# Side-chain swaps in a minibinder against an Actinomycetes glycine-rich domain-containing protein-like target

The site on this target, a glycine-rich domain-containing protein-like sequence from Actinomycetes (possibly a single domain of the protein), posed a problem of mixed chemistry. Leucine, alanine and aromatic side chains lay among histidines, amides and charged groups, so a binder had to cover nonpolar surface while accommodating its polar neighbours.

Target sequence: MTVVQERPATDARTLIDPELRATLAANMRAKFEDMTEEQAHRGIGQMLAFLAAGAHSPTPLSPSPLVDDFWHAFLLHTKAYQDFCEQTLGKFVHHQPGFLDKEEHGGGKALRARTVDAIASAGFVVDMDFWPELDIADCSQCHANCHNSPKHNAARLV

Starting binder, 65 residues: NKERLAFYIMAAGRLANALSESIKTYIEKKKSGKASKERLELIKNYIILLAENLKEVLEYIKSQQ

Here is the predicted structure of the unmutated complex.
Amino acid sequence: MTVVQERPATDARTLIDPELRATLAANMRAKFEDMTEEQAHRGIGQMLAFLAAGAHSPTPLSPSPLVDDFWHAFLLHTKAYQDFCEQTLGKFVHHQPGFLDKEEHGGGKALRARTVDAIASAGFVVDMDFWPELDIADCSQCHANCHNSPKHNAARLV
Amino acid sequence: NKERLAFYIMAAGRLANALSESIKTYIEKKKSGKASKERLELIKNYIILLAENLKEVLEYIKSQQ
Repeated sequence: MTVVQERPATDARTLIDPELRATLAANMRAKFEDMTEEQAHRGIGQMLAFLAAGAHSPTPLSPSPLVDDFWHAFLLHTKAYQDFCEQTLGKFVHHQPGFLDKEEHGGGKALRARTVDAIASAGFVVDMDFWPELDIADCSQCHANCHNSPKHNAARLV
Repeated sequence: NKERLAFYIMAAGRLANALSESIKTYIEKKKSGKASKERLELIKNYIILLAENLKEVLEYIKSQQ
């Protein structure tokens, strides 16, 4: 077990109201029946940390498939998402899945690692359970050759 | 502004798809006795969110007059 994950950092789950966080957690637990309430709140925290780090990052960041599922859930709360972006982040963060050229950014592994590093550098807790390396392999190449079968659907575990 | 309208329209499409998927899943799980009240609440929430989203789109369009 590495000690790196135990440094003092801000848990980004506190960036939204507890009532909104509870609603998003219930949404996720309805979709992921094995997810515990604490796992849902941890995932919301990682999604919010990703958004906050990405809002001011000079380079594009990429979510893991699981973090992306939390992001999609938040995006469905359109007013709340807009308010969070404007009031907390200071800018609107657009969701643009599949538009990033991973090869220009050193591949999916490098992009994921830079994303985790950006979260940590922004002062937020990194919870590696939500950033598994196995979920980033080769999605861009398979997507380019598999028009009919988006890879994110296989990773959603709905 | 027009970027926000586009975002709300895209979100309405995502909500409609999420609602359809959740209803299909609920029906399948009900046939096997595995339906959950949590998924039923999720379906109701998607309906409310879609209605609120479309109301925001309409109000934005009115504000352009």

All structures and outcomes described here were computed, and none was measured. The binder faced the site with two helices. At each step, a script applied one or more swaps to the best design so far, called the baseline.

## Step 1: Leu15→Gln/Leu49→Asp

Binder Leu15, on helix 1, rested against target Leu76, and binder Leu49, on helix 2, against target His77. With Leu15→Gln/Leu49→Asp, the binder was predicted to grip the target far worse, and the baseline was kept. The variant could not be placed reliably on the target. Making two nonpolar contacts polar probably raised the cost of shedding water, although the swaps were not tested separately.

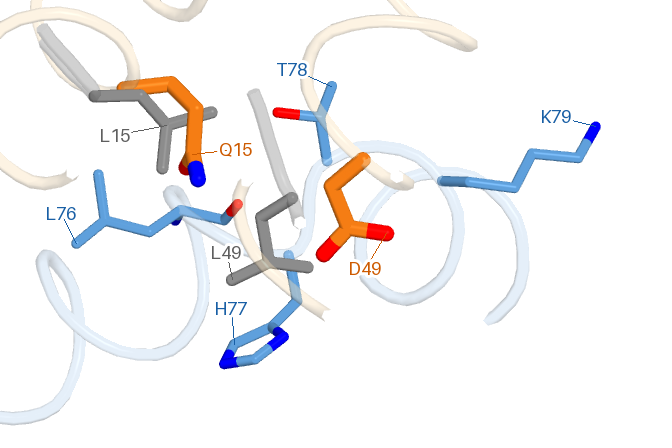
Binder swaps Leu15→Gln/Leu49→Asp, with old side chains in gray, new ones in orange, and target Leu76, His77, Thr78 and Lys79 in blue. The close-ups each come from a single predicted structure, whose polar contacts are dashed; the text follows the consensus of the predictions, so the two can differ.

## Step 2: Phe7→Leu/Met10→Lys/Leu49→Phe

On helix 1, binder Phe7 lay against target Leu75, Thr78, Tyr81 and Phe92, while binder Met10 had no lasting contact. Binder Leu49 met target His77. When the three swaps were applied, modelled binding weakened sharply, and they were discarded. No dependable complex emerged to show whether the lost ring, the added charge or the extra bulk was responsible.

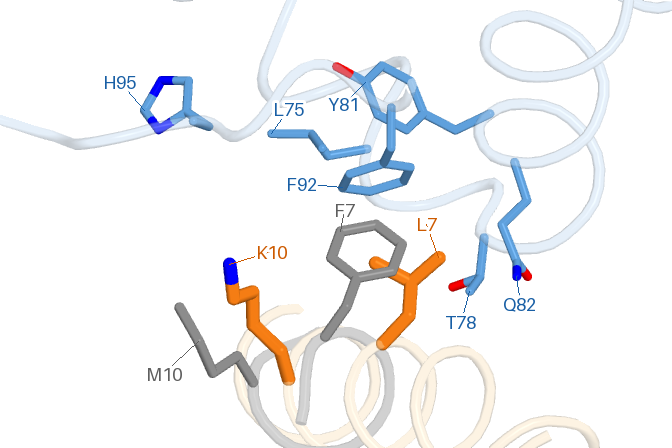
Binder Phe7→Leu/Met10→Lys with target Leu75, Thr78, Tyr81, Gln82, Phe92 and His95.

## Step 3: Arg14→Phe

Binder Arg14, on helix 1, only grazed target Leu75, Leu76 and His95. Predicted engagement after Arg14→Phe was comparable to that of the baseline, which was retained. The new ring brushed the same two target leucines, suggesting that neither side chain reached far enough to matter in this arrangement.

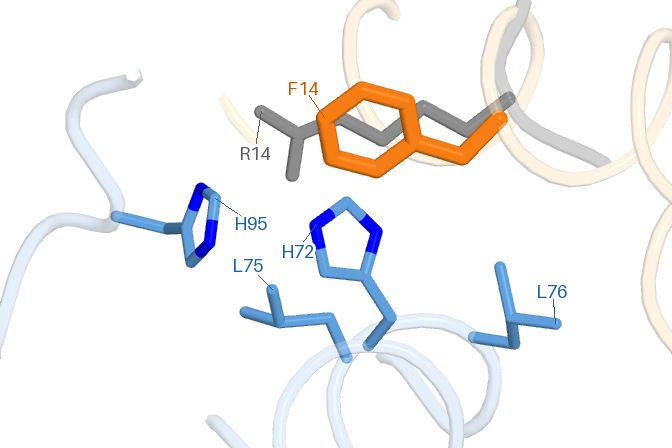
Binder Arg14→Phe with target His72, Leu75, Leu76 and His95.

## Step 4: Leu49→Phe

Binder Leu49, the partner of target His77, was changed alone. With Leu49→Phe, the computed grip was far poorer, and the leucine stayed. The binder had no well-defined position on the target. Because phenylalanine is also nonpolar, the likely fault was a ring too large or rigid for the space. This swap alone could have accounted for the loss in step 2.

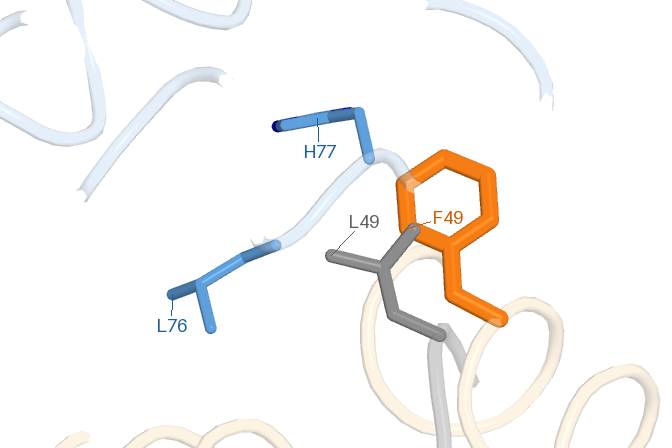
Binder Leu49→Phe with target Leu76 and His77.

## Step 5: Arg4→Val/Leu49→Phe

Binder Arg4, early in helix 1, lay against target Gln82 and Phe92 and formed a salt bridge with target Glu86. Binder Leu49 touched target His77. When both were swapped, binding was expected to weaken greatly, and the pair was dropped. No reliable placement was found. Since Leu49→Phe was damaging by itself, the value of the salt bridge remained unknown.

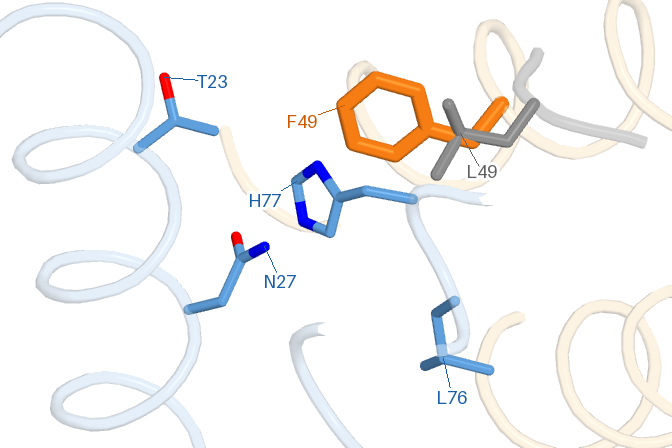
Binder Leu49→Phe with target Thr23, Asn27, Leu76 and His77.

## Step 6: Arg14→Ile/Arg39→Glu/Leu49→Phe

Binder Arg39, on helix 2, hydrogen-bonded to the backbone of target Ala30. Binder Arg14 skimmed the surface around target Leu76, and binder Leu49 met target His77. Predicted engagement with all three swaps fell far below the baseline, which stood. The model gave no trustworthy complex. Glutamate cannot replace arginine as a hydrogen-bond donor, but the phenylalanine at binder position 49 was again explanation enough.

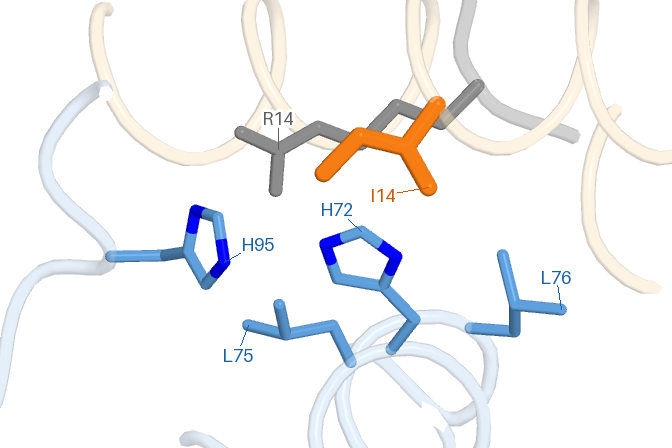
Binder Arg14→Ile with target His72, Leu75, Leu76 and His95.

## Step 7: Phe7→Trp/Arg14→Glu

Binder Phe7 covered target Leu75, Thr78, Tyr81 and Phe92, whereas binder Arg14 made only glancing contacts. With Phe7→Trp/Arg14→Glu, the binder was predicted to hold about as well as before, and the baseline was unchanged. The tryptophan kept target Thr78, Tyr81 and Phe92 but lost Leu75, and the glutamate just reached target Leu76. This part of the interface apparently tolerated both a larger ring and a reversed charge.

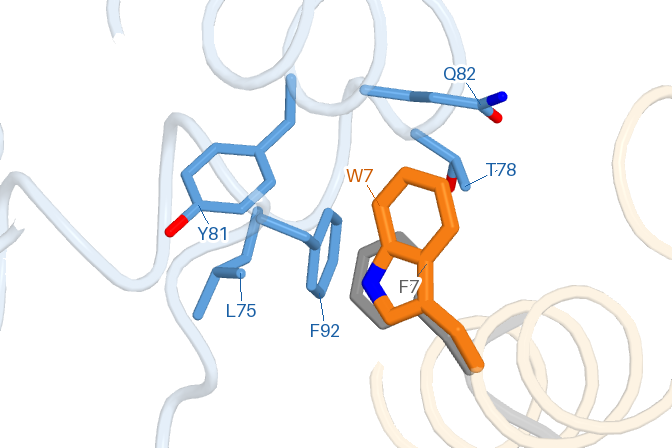
Binder Phe7→Trp with target Leu75, Thr78, Tyr81, Gln82 and Phe92.

## Step 8: Lys29→Ala/Glu38→His

Binder Lys29, on helix 1, formed a salt bridge with target Glu33, and binder Glu38, on helix 2, leaned on target Ala30. When these swaps were applied, modelled binding weakened, and neither was kept. The binder's placement became uncertain. Losing the charge pair was a plausible cause, though the histidine may also have contributed.

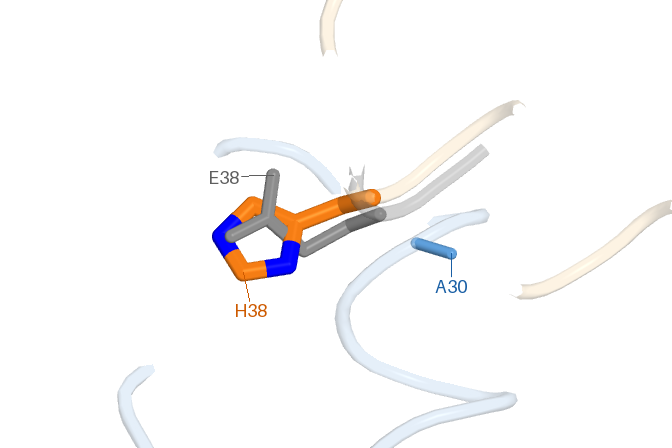
Binder Glu38→His with target Ala30.

## Step 9: Glu21→Tyr/Leu42→Tyr/Leu49→Tyr

Binder Glu21, on helix 1, had no persistent partner. On helix 2, binder Leu42 sat against target Asn27, Ala30 and Lys31, and binder Leu49 against target His77. Computed engagement with the three tyrosines was greatly reduced, so the baseline remained. No convincing bound arrangement appeared. Crowding at binder position 49 would agree with step 4, and a ring at position 42 may have added to it.

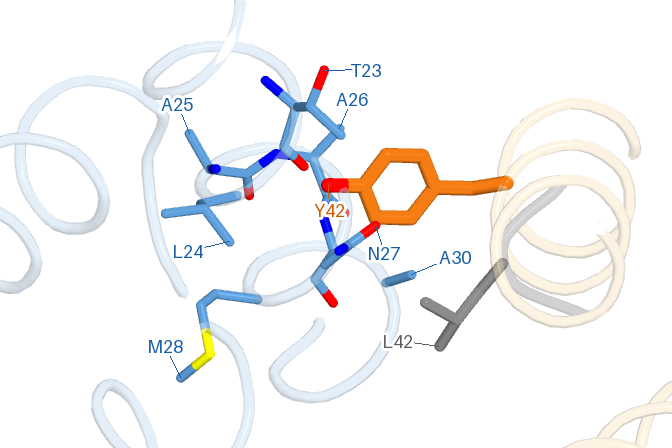
Binder Leu42→Tyr, overlaid on the earlier design's pose, with target Thr23 through Met28 and Ala30.

## Step 10: Leu15→Phe/Leu42→Tyr

Binder Leu15 touched target Leu76, and binder Leu42 lay along the target helix bearing Asn27, Ala30 and Lys31. With Leu15→Phe/Leu42→Tyr, the predicted grip was much worse, and the variant was set aside. It could not be positioned with confidence, even though binder Leu49 was intact. At least one of these two sites therefore seemed ill-suited to the aromatic ring it received.

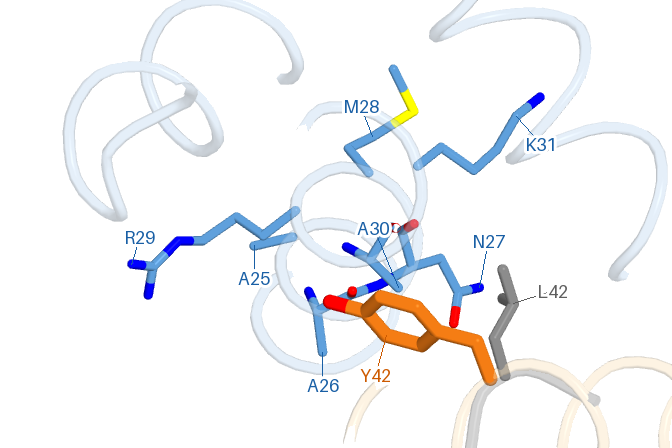
Binder Leu42→Tyr, overlaid on the earlier design's pose, with target Ala25 through Lys31.

## Step 11: Phe7→Leu/Ala11→Val/Arg14→Phe

These positions ran along one face of helix 1. Binder Phe7 contacted target Leu75, Thr78, Tyr81 and Phe92, binder Ala11 met target Thr78, and binder Arg14 grazed target Leu75, Leu76 and His95. When the three swaps were applied, predicted binding strengthened greatly, and the variant became the baseline.

The binder shifted on the target. Its Leu7 now lay against target Thr78, Gln82 and Phe92, its Val11 against target Leu76, and its Phe14 against target His72. Binder Arg39 gained a hydrogen bond to the backbone of target Arg29 and settled against target Ala30 and Glu33. Meanwhile, binder Glu38 left target Ala30, and binder Leu42 left target Asn27 and Lys31.

Less bulk at binder position 7 and more at 11 may have reseated the helix and brought the new ring into contact. Arg14→Phe had been neutral alone, so the gain evidently needed at least one of the other swaps.

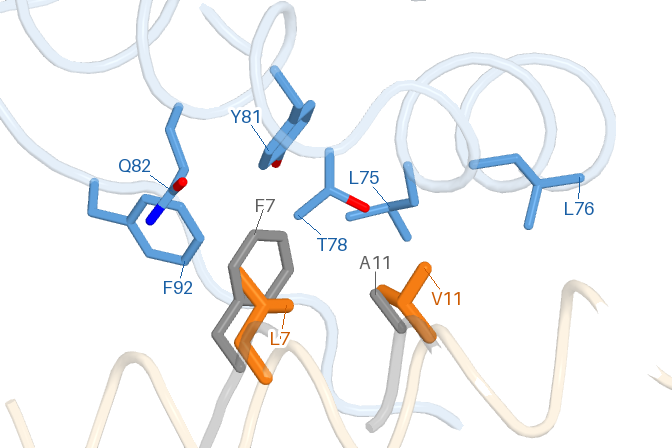
Binder Phe7→Leu/Ala11→Val with target Leu75, Leu76, Thr78, Tyr81, Gln82 and Phe92.

## Step 12: Phe14→Tyr

Binder Phe14 rested on target His72. Modelled engagement after Phe14→Tyr was far below the new baseline, and phenylalanine was retained. The binder moved again, leaving the tyrosine only skimming target Leu76, His95, Pro97 and Ala155. Binder Arg39 lost its bond to the target Arg29 backbone and its packing against Ala30, and binder Tyr8 no longer lay against target Gln82. Binder Leu42 regained target Asn27 and Lys31, and binder Tyr46 returned to target Leu76. The added hydroxyl may have been hard to fit or bury where the plain ring had sat.

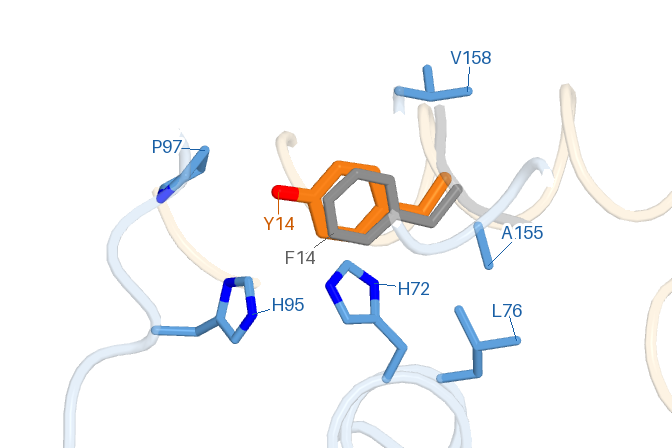
Binder Phe14→Tyr with target His72, Leu76, His95, Pro97, Ala155 and Val158.

## Step 13: Leu49→Val

Binder Leu49 still pressed against target His77. With Leu49→Val, the binder was predicted to grip better, and the swap was carried forward. The valine made only light contact with target Thr23, Asn27 and His77, and binder Asn53 lost a hydrogen bond to the backbone of target Leu76. These contacts did not explain the gain. Relief of crowding was one possibility, consistent with the earlier losses when this position held a ring.

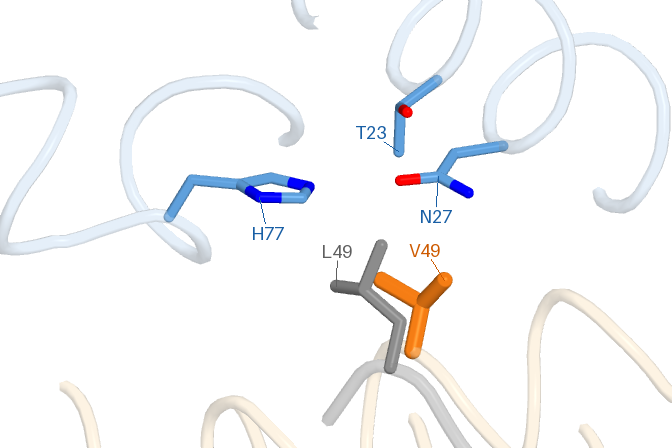
Binder Leu49→Val with target Thr23, Asn27 and His77.

## Step 14: Leu15→Met/Tyr46→Asn/Asn53→Ser

Binder Leu15 contacted target Leu76. On helix 2, binder Tyr46 lay over target Asn27 and Ala30, and binder Asn53 brushed target Leu76 and His77. When all three were swapped, computed binding weakened severely, and the baseline was kept. No reliable complex resulted. Asparagine could hardly cover the surface that tyrosine had, but its effect could not be separated from the other swaps.

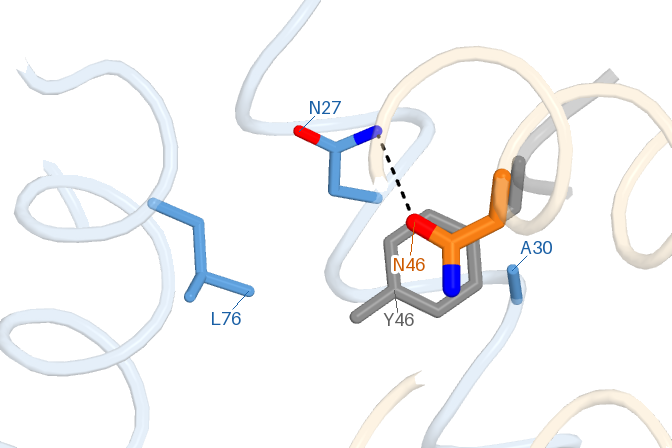
Binder Tyr46→Asn with target Asn27, Ala30 and Leu76.

## Step 15: Asn17→His/Tyr46→Phe

Binder Asn17, on helix 1, made no consistent contact, while binder Tyr46 covered target Asn27 and Ala30. Predicted engagement with Asn17→His/Tyr46→Phe was greatly reduced, and the pair was discarded. The phenylalanine kept both partners, the histidine found none, and binder Leu42 lost contact with target Arg29. Such small changes left the size of the loss unexplained, and either the missing hydroxyl or the new histidine could have mattered.

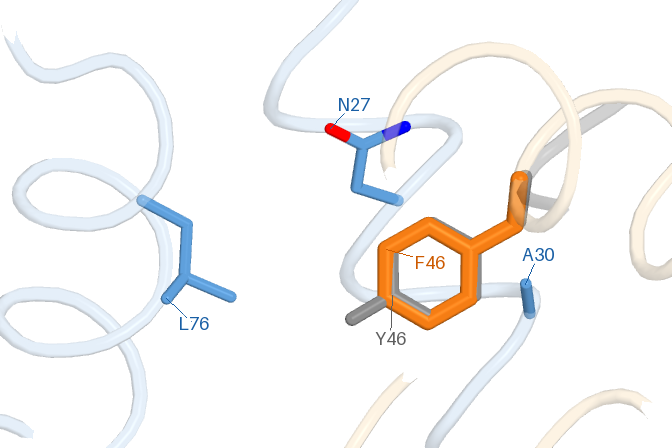
Binder Tyr46→Phe with target Asn27, Ala30 and Leu76.

## Step 16: Asn53→Gln/Val57→Asp

Late in helix 2, binder Asn53 grazed target Leu76 and His77, and binder Val57 just reached target Thr78. With Asn53→Gln/Val57→Asp, the modelled grip improved, and both swaps entered the baseline. Binder Gln53 lay against target His77, while binder Asp57 met target Thr78 and hydrogen-bonded to it. Binder Tyr46 gained target Lys31, and binder Tyr8 lost its packing against target Gln82. The longer amide and a carboxylate suited to the threonine hydroxyl plausibly firmed up two marginal contacts, though neither swap was tested alone.

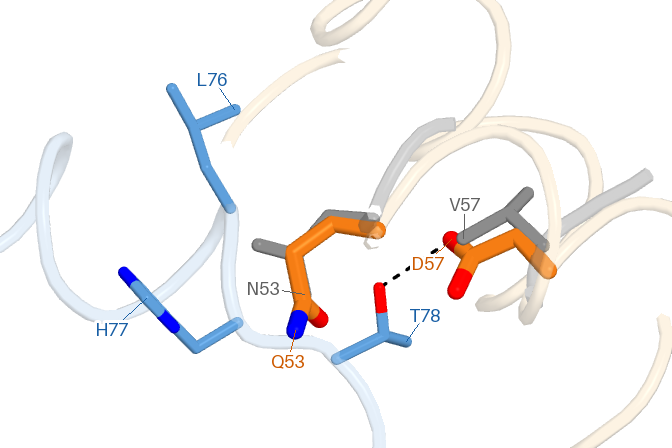
Binder Asn53→Gln/Val57→Asp with target Leu76, His77 and Thr78.

## The design carrying Phe7→Leu/Ala11→Val/Arg14→Phe/Leu49→Val/Asn53→Gln/Val57→Asp

The best design combined the swaps from steps 11, 13 and 16. It was predicted to bind far better than the starting binder, and its interface was modelled with confidence.

Final sequence: NKERLALYIMVAGFLANALSESIKTYIEKKKSGKASKERLELIKNYIIVLAEQLKEDLEYIKSQQ

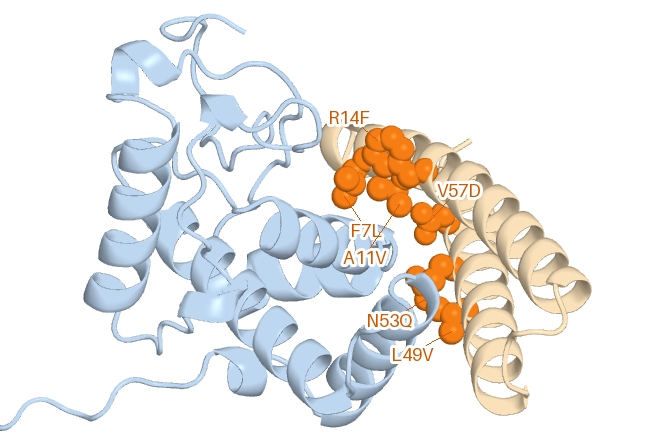
The whole final complex, with the target in pale blue, the binder in pale orange and side chains that differ from the start as orange spheres.

On helix 1, the predictions favored moderately sized nonpolar side chains, with binder Leu7, Val11 and Leu15 covering target Leu76, Thr78 and Phe92. Phenylalanine was strongly preferred to tyrosine at binder position 14, although it was not among the final design's main contacts. Polar contacts flanked this patch: binder Arg4 and Tyr8 hydrogen-bonded to target Gln82, and binder Lys29 paired with target Glu33.

On helix 2, the favored design used binder Arg39 to reach the backbone of target Arg29 and Ala30, and binder Leu42 and Tyr46 to cover the same target helix. It placed a small nonpolar residue at binder position 49, and polar side chains at 53 and 57 against target His77 and Thr78.

The clearest things to avoid were phenylalanine at binder position 49 and tyrosine at 14, each tested alone. Less directly, the combined swaps argued against polar replacements at binder positions 15 and 49, rings at 15 and 42, and removal of binder Lys29 or Tyr46. Overall, the predictions favored closely sized nonpolar side chains bordered by matched polar partners.